The surface this binder covers is a largely helical face of a DUF2089 domain-containing protein from Lactobacillaceae. Isoleucine, leucine and phenylalanine side chains form a nonpolar patch, bordered by charged residues and a short serine- and glycine-rich loop whose backbone is available for hydrogen bonding.

The target sequence is: MDNWYQEIPEEDMNFIKKFILASGSLKQVAKDYSVSYPTVRLRLDEVIKKIGLIEKKYEDPFIVNVMRMVTSEEITYAAAKQIISLYEKEKNNE

The binder is a 64-residue minibinder with two helices joined by a long loop, and it starts as: SPADRRNALLPLLLRNLTELYRARYLGEGAEEEVNDDQDGEEGVSPRARAAMARAFETLALLNQ

In silico complex, binder last:
Amino acid sequence: MDNWYQEIPEEDMNFIKKFILASGSLKQVAKDYSVSYPTVRLRLDEVIKKIGLIEKKYEDPFIVNVMRMVTSEEITYAAAKQIISLYEKEKNNE
Amino acid sequence: SPADRRNALLPLLLRNLTELYRARYLGEGAEEEVNDDQDGEEGVSPRARAAMARAFETLALLNQ
Repeated sequence: MDNWYQEIPEEDMNFIKKFILASGSLKQVAKDYSVSYPTVRLRLDEVIKKIGLIEKKYEDPFIVNVMRMVTSEEITYAAAKQIISLYEKEKNNE
Repeated sequence: SPADRRNALLPLLLRNLTELYRARYLGEGAEEEVNDDQDGEEGVSPRARAAMARAFETLALLNQ
């Protein structure tokens, strides 16, 4: 499983879900996991570092909007990847 | 397909997570993150509230 951006380990996904459900409160997440605050802060920092490469790809509003079209089933994921690839090639021809 | 939906939503969820982290813990004053954060919506900036709302929406779509 080398497609980490597509398949995140279940433990990391559960952490992400709890963080979001806690409205971004690390104090609440630490309580939910019964661990110390520094432990969950380190875990969050590690998850954010892993996401950093993806964040670069998806900071562009065009790319974000194309991916939203996939979620509304207007296009397939394969089509979205082709559109984004063509877009990036056009930007690089400058 | 369900796999296509997850592949599309996962990168968006990760971006929403990063935006929430930046808004709440990195903000414009990164050192505020060392203090015990405020648990309630009092003291949460409008930017952080918007990021929280987007993260909730994407998570809800992933769970459908």

Every structure and binding outcome here is a prediction drawn from a computed model of the interface, and none is measured. Each step makes one or two mutations in the incumbent, the best design so far, and they are carried forward only if the variant ranks higher.

Step 1 changes Arg24 to Trp in the binder's first helix and Leu59 to Gln in its second. Predicted binding trails that of the incumbent. Arg24 hydrogen bonds to the backbone of target Ser23 and Gly24, while Leu59 rests against target Lys17, Ile20 and Leu21. The variant cannot be placed reliably, so its contacts are unknown. Losing arginine's hydrogen bonds could hurt, as could putting an amide against nonpolar side chains, but the two effects cannot be separated.

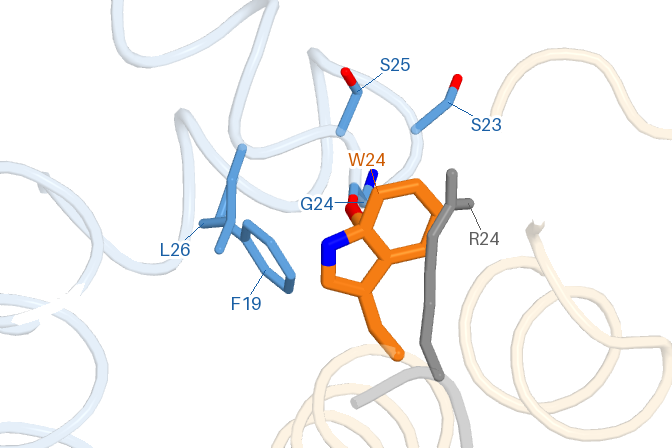
Binder Arg24 to Trp beside target Phe19 and Ser23 through Leu26, with the old side chain in gray, the new one in orange and target residues in blue. The close-ups each come from a single predicted structure, whose polar contacts are dashed; the description keeps to bonds found in a majority of the models.

Step 2 changes Asp36 to Gln in the binder's loop, and the modelled complex seems just as tightly bound. The aspartate lies against target Lys27, whereas the glutamine only grazes target Tyr37. A negative charge here appears dispensable, but with nothing gained, the incumbent stays.

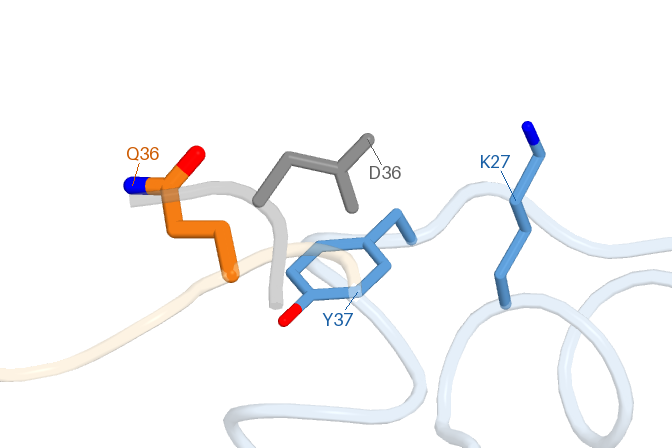
Binder Asp36 to Gln, with target Lys27 and Tyr37.

Step 3 pairs Tyr21 to Leu in the first helix with Glu33 to Asp in the loop, which is predicted to weaken binding. Tyr21 does two jobs, packing against target Leu44 and Ile48 and hydrogen bonding to target Asp45. Glu33 forms a salt bridge with target Arg41. Leucine has no hydroxyl and aspartate has less reach than glutamate, so either mutation could be responsible, and the variant yields no dependable structure to consult.

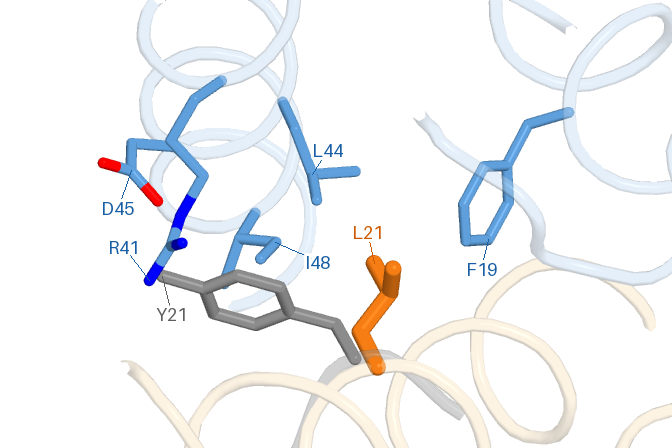
Binder Tyr21 to Leu among target Phe19, Arg41, Leu44, Asp45 and Ile48.

Step 4 changes Leu13 to Val in the first helix, a mutation that the prediction suggests would compromise binding. Leu13 meets target Ile20 in the nonpolar patch. Where the variant sits is uncertain, but valine is shorter and, being branched at its beta carbon, less comfortable in a helix. Being hydrophobic is apparently not enough here, and leucine stays.

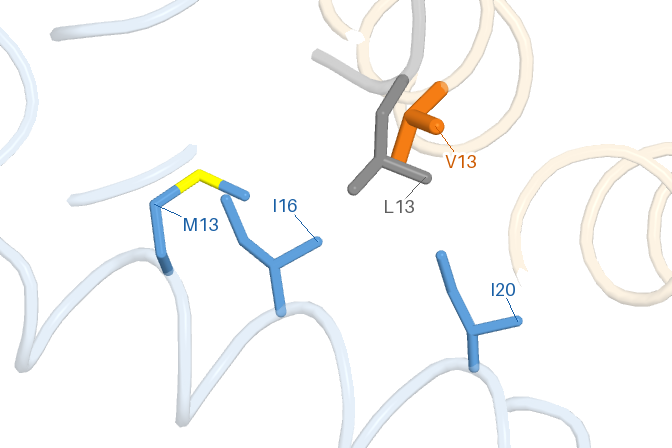
Binder Leu13 to Val, with target Met13, Ile16 and Ile20.

Step 5 combines Asp36 to Glu in the loop with Phe56 to Arg in the second helix. Predicted binding surpasses the incumbent's, and both are carried forward. Position 36 moves its contact from target Lys27 to Tyr37. Where Phe56 lies against target Ile20 and Leu21, Arg56 donates a hydrogen bond to the Leu21 backbone. Among other shifts, binder Pro11 gains contact with target Tyr5, and binder Arg15 leaves target Val64. The rim of a nonpolar patch may suit a long side chain with a polar tip, though neither mutation can be credited alone.

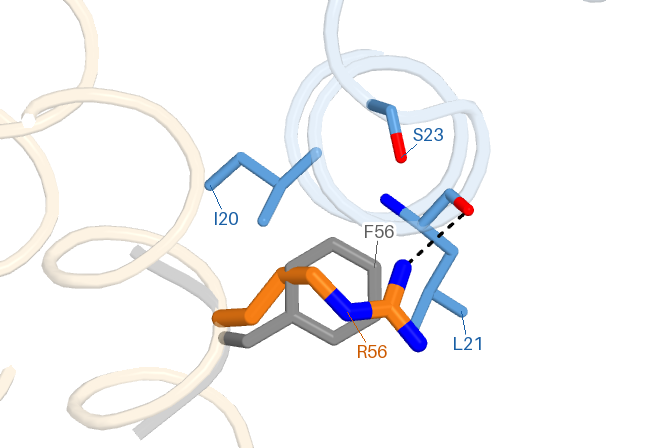
Binder Phe56 to Arg, with target Ile20, Leu21 and Ser23.

In step 6, with Leu10 to Met in the first helix, the complex is predicted to hold together about as tightly as before. Methionine keeps leucine's contacts with target Tyr5 and Met13 and adds Trp4, while binder Asn7 gains a hydrogen bond to Tyr5. Extra contacts need not mean a better design, and the incumbent stands.

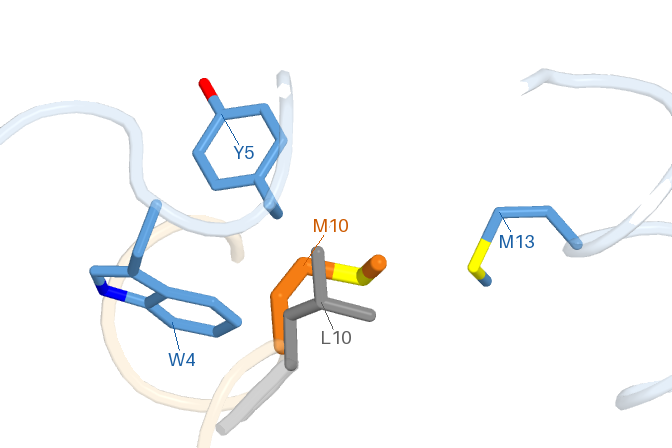
Binder Leu10 to Met, with target Trp4, Tyr5 and Met13.

Step 7, Ala8 to Ser in the first helix, leaves computed binding much as it is and is not kept. Alanine touches target Val70, while serine finds no lasting partner. Binder Asp4 and Asn7 also let go of target Tyr77, and binder Arg56 gains a hydrogen bond to the backbone of target Ile20. Either these changes offset one another or the contacts around Val70 and Tyr77 are worth little.

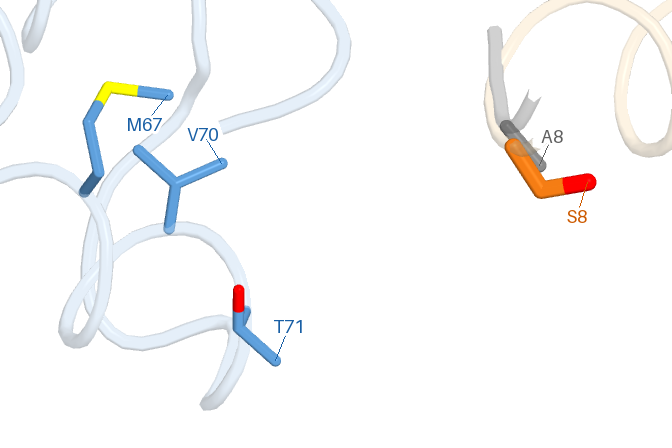
Binder Ala8 to Ser, with target Met67, Val70 and Thr71.

Step 8 changes Leu20 to Phe in the first helix, which would be expected to improve binding, so the variant becomes the incumbent. Both side chains contact target Phe19 and Gly24, but a broad ring plausibly fits better against an aromatic neighbour and the backbone that glycine leaves open. Elsewhere, binder Tyr25 gains a backbone hydrogen bond to target Arg41, and binder Asp39 and Met52 reach target Leu26 and Ile20, respectively. The hold on target Tyr77 fades again, another sign that it matters little.

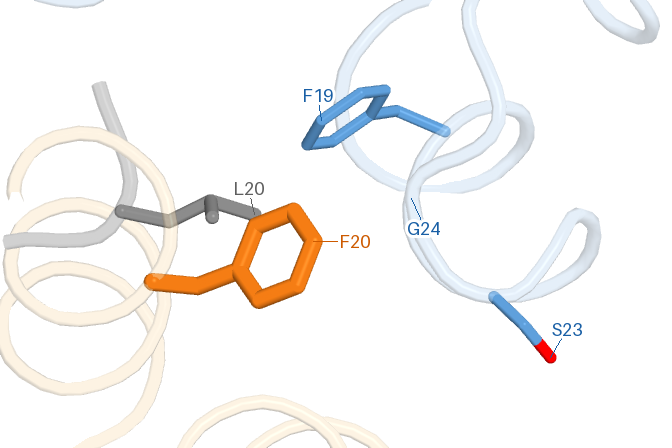
Binder Leu20 to Phe, with target Phe19, Ser23 and Gly24.

Step 9 changes Leu12 to Val in the first helix and Leu61 to Tyr in the second. Predicted binding resembles the incumbent's, and neither is kept. The two leucines have no consistent contact with the target, whereas Val12 meets target Val64, Met67 and Arg68, and Tyr61 meets target Val70. Any benefit may be cancelled as binder Arg6 approaches the similarly charged target Lys17 and binder Leu14 loses target Ile8.

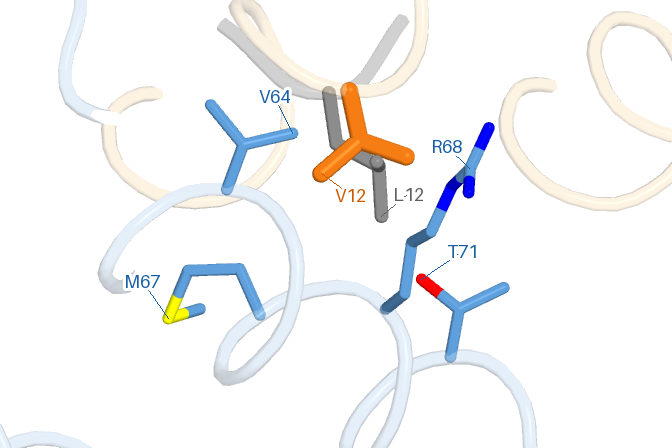
Binder Leu12 to Val, with target Val64, Met67, Arg68 and Thr71.

In step 10, with Asp4 to Ala near the binder's amino terminus, the modelled complex seems neither tighter nor looser. Aspartate only brushes target Tyr77 and alanine has no regular partner, so there is probably little at stake. The incumbent is unchanged.

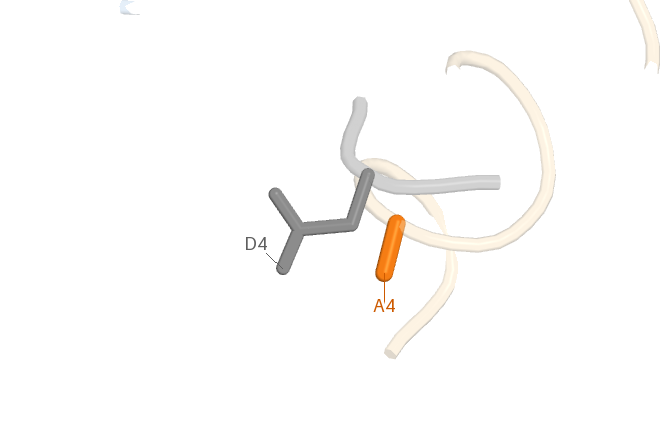
Binder Asp4 to Ala, with no target residue close enough to be drawn.

Step 11 makes Leu10 to Met again, now in a binder carrying Phe20. It is predicted to strengthen binding and is carried forward. Methionine touches the same target residues as leucine, Tyr5 and Met13, and binder Asn7 stops packing against Tyr5, so the contacts do not explain the gain. The same mutation is neutral in step 6, which suggests that its value depends on the rest of the binder.

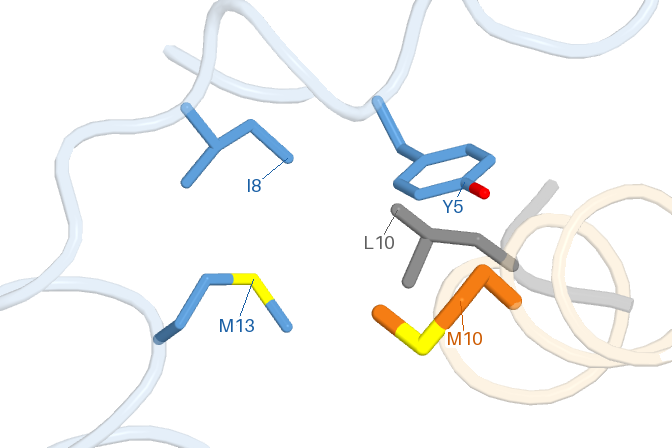
Binder Leu10 to Met, with target Tyr5, Ile8 and Met13.

Step 12 changes Asn7 to Lys in the first helix, which by prediction would impair binding. Asparagine hydrogen bonds to target Tyr5, while lysine merely leans on it. Binder Pro11 also slips from target Tyr5 to Trp4, and binder Tyr21 loses its packing against target Asp45. The short amide may help hold this end of the helix in register, and it stays.

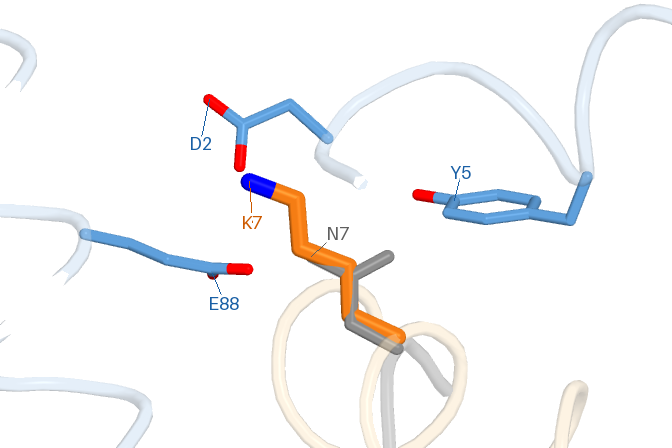
Binder Asn7 to Lys, with target Asp2, Tyr5 and Glu88, and the old binder overlaid on the new pose.

Step 13 changes Asp39 to Met in the loop. Computed binding is on a par with the incumbent's, so aspartate remains. Asp39 hydrogen bonds to target Ser25 and Tyr37 and to the backbone of Leu26 and Lys27, whereas methionine only skims target Ser23 and Ser25. The contacts do not explain why losing this network costs so little. One possibility is that the bonds only just repay the cost of stripping water from a carboxylate.

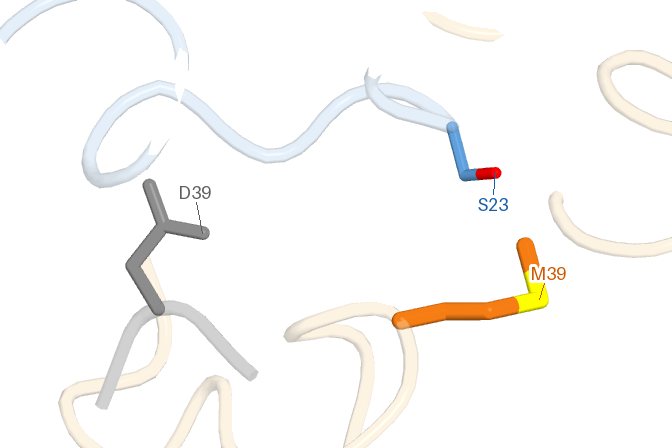
Binder Asp39 to Met near target Ser23, with the old binder overlaid on the new pose.

In step 14, with Val44 to Phe in the loop, the modelled complex seems more tightly bound, and the variant becomes the incumbent. Valine makes no persistent contact, and the ring lightly touches target Ser23 and Gly24. Binder Glu41 and Arg56 both settle against Ser23, while binder Phe20 loses target Gly24 and binder Tyr25 loses target Leu26. With so little direct contact, the benefit may be indirect, perhaps through the shape of the binder's loop.

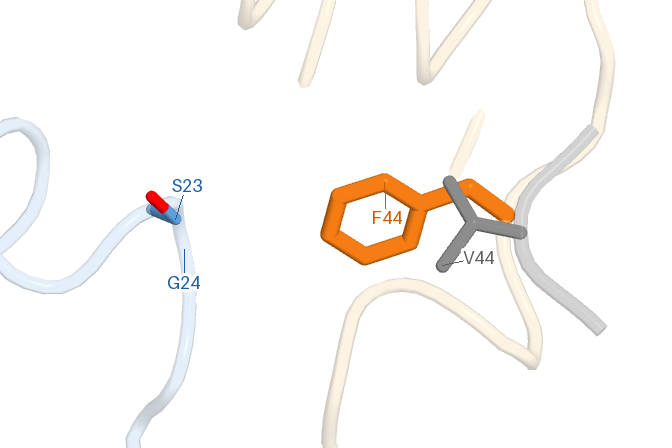
Binder Val44 to Phe, with target Ser23 and Gly24.

Step 15, Tyr25 to Thr in the first helix, is predicted to weaken binding greatly and is dropped. Tyrosine lies against target Arg41 and Leu44, and threonine keeps neither contact. Binder Tyr21 also loses packing with target Asp45, as does binder Asp39 with target Leu26 and Tyr37, while the binder's amino-terminal end returns to target Val70 and Tyr77. The large ring probably anchors this end of the interface in a way that a short, beta-branched side chain cannot.

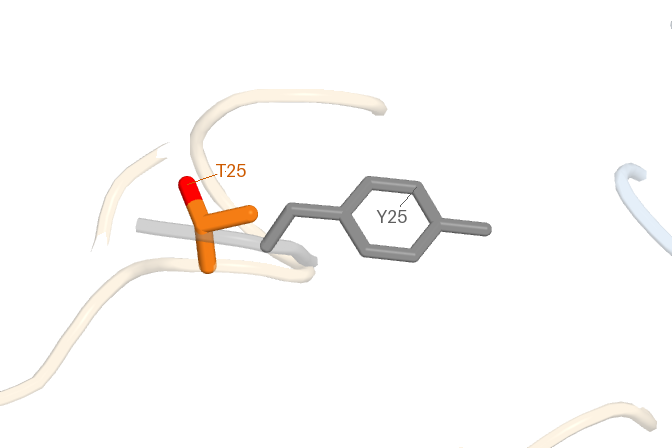
Binder Tyr25 to Thr, with the old binder overlaid on the new pose and no target residue close enough to be drawn.

Step 16 changes Asn35 to Ile and Glu41 to Asn, both in the loop. Together they would be expected to compromise binding, so the incumbent stays. Asn35 grazes target Tyr37 and Glu41 rests on target Ser23, while neither replacement holds a contact. The binder shifts, parting its Glu36 from target Lys27 and Tyr37 and breaking the hydrogen bond from its Asp39 to target Ser25. New contacts with target Gly24 and Val64 apparently do not compensate, though which mutation causes the loss is unresolved.

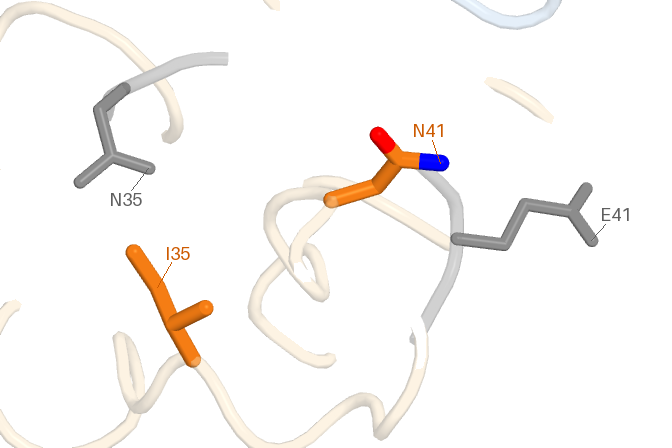
Binder Glu41 to Asn and Asn35 to Ile, with the old binder overlaid on the new pose and no target residue near enough to be drawn.

The best design overall is the incumbent from step 14, carrying Leu10 to Met, Leu20 to Phe, Asp36 to Glu, Val44 to Phe and Phe56 to Arg. Its predicted binding is far better than the starting design's, and its interface is modelled with confidence.

Its sequence is: SPADRRNALMPLLLRNLTEFYRARYLGEGAEEEVNEDQDGEEGFSPRARAAMARARETLALLNQ

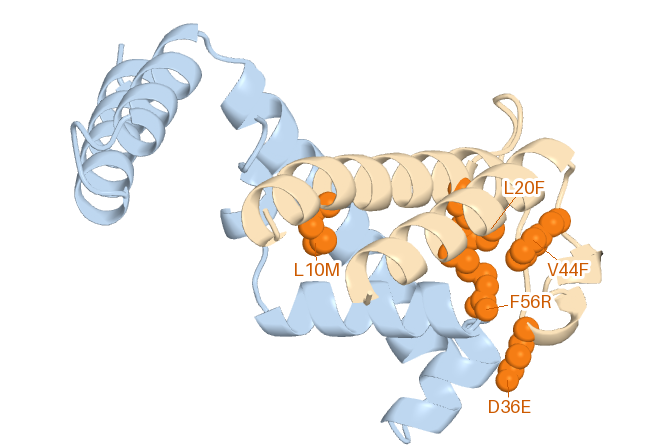
The whole final complex, with the target in pale blue, the binder in pale orange and the side chains that differ from the start as orange spheres.

Against this target, the predictions favor a nonpolar stripe along the binder's first helix. Met10, Leu13, Leu14, Leu17 and Phe20 cover a surface running from target Tyr5 and Met13 to Ile16, Phe19, Ile20 and Ile48, while binder Met52, Ala55 and Leu59 close around target Ile20 from the second helix. Aromatic rings are preferred at binder positions 20 and 44 and especially at 25, where tyrosine meets target Arg41 and Leu44.

At the rim, the favored design uses side chains that can hydrogen bond: binder Asn7 to target Tyr5, binder Tyr21 to target Asp45, and binder Arg56 to target Ser23 and the backbone of Ile20 and Leu21. The support for Tyr21 and Arg56, like that for Leu59 and the loop glutamates at 36 and 41, comes only from paired mutations.

The predictions argue against short, beta-branched replacements at binder positions 13 and 25 and against lysine at 7. They show no clear reward for extra contacts with the target between Val64 and Tyr77, and even the richly bonded binder Asp39 can be replaced by methionine at little predicted cost.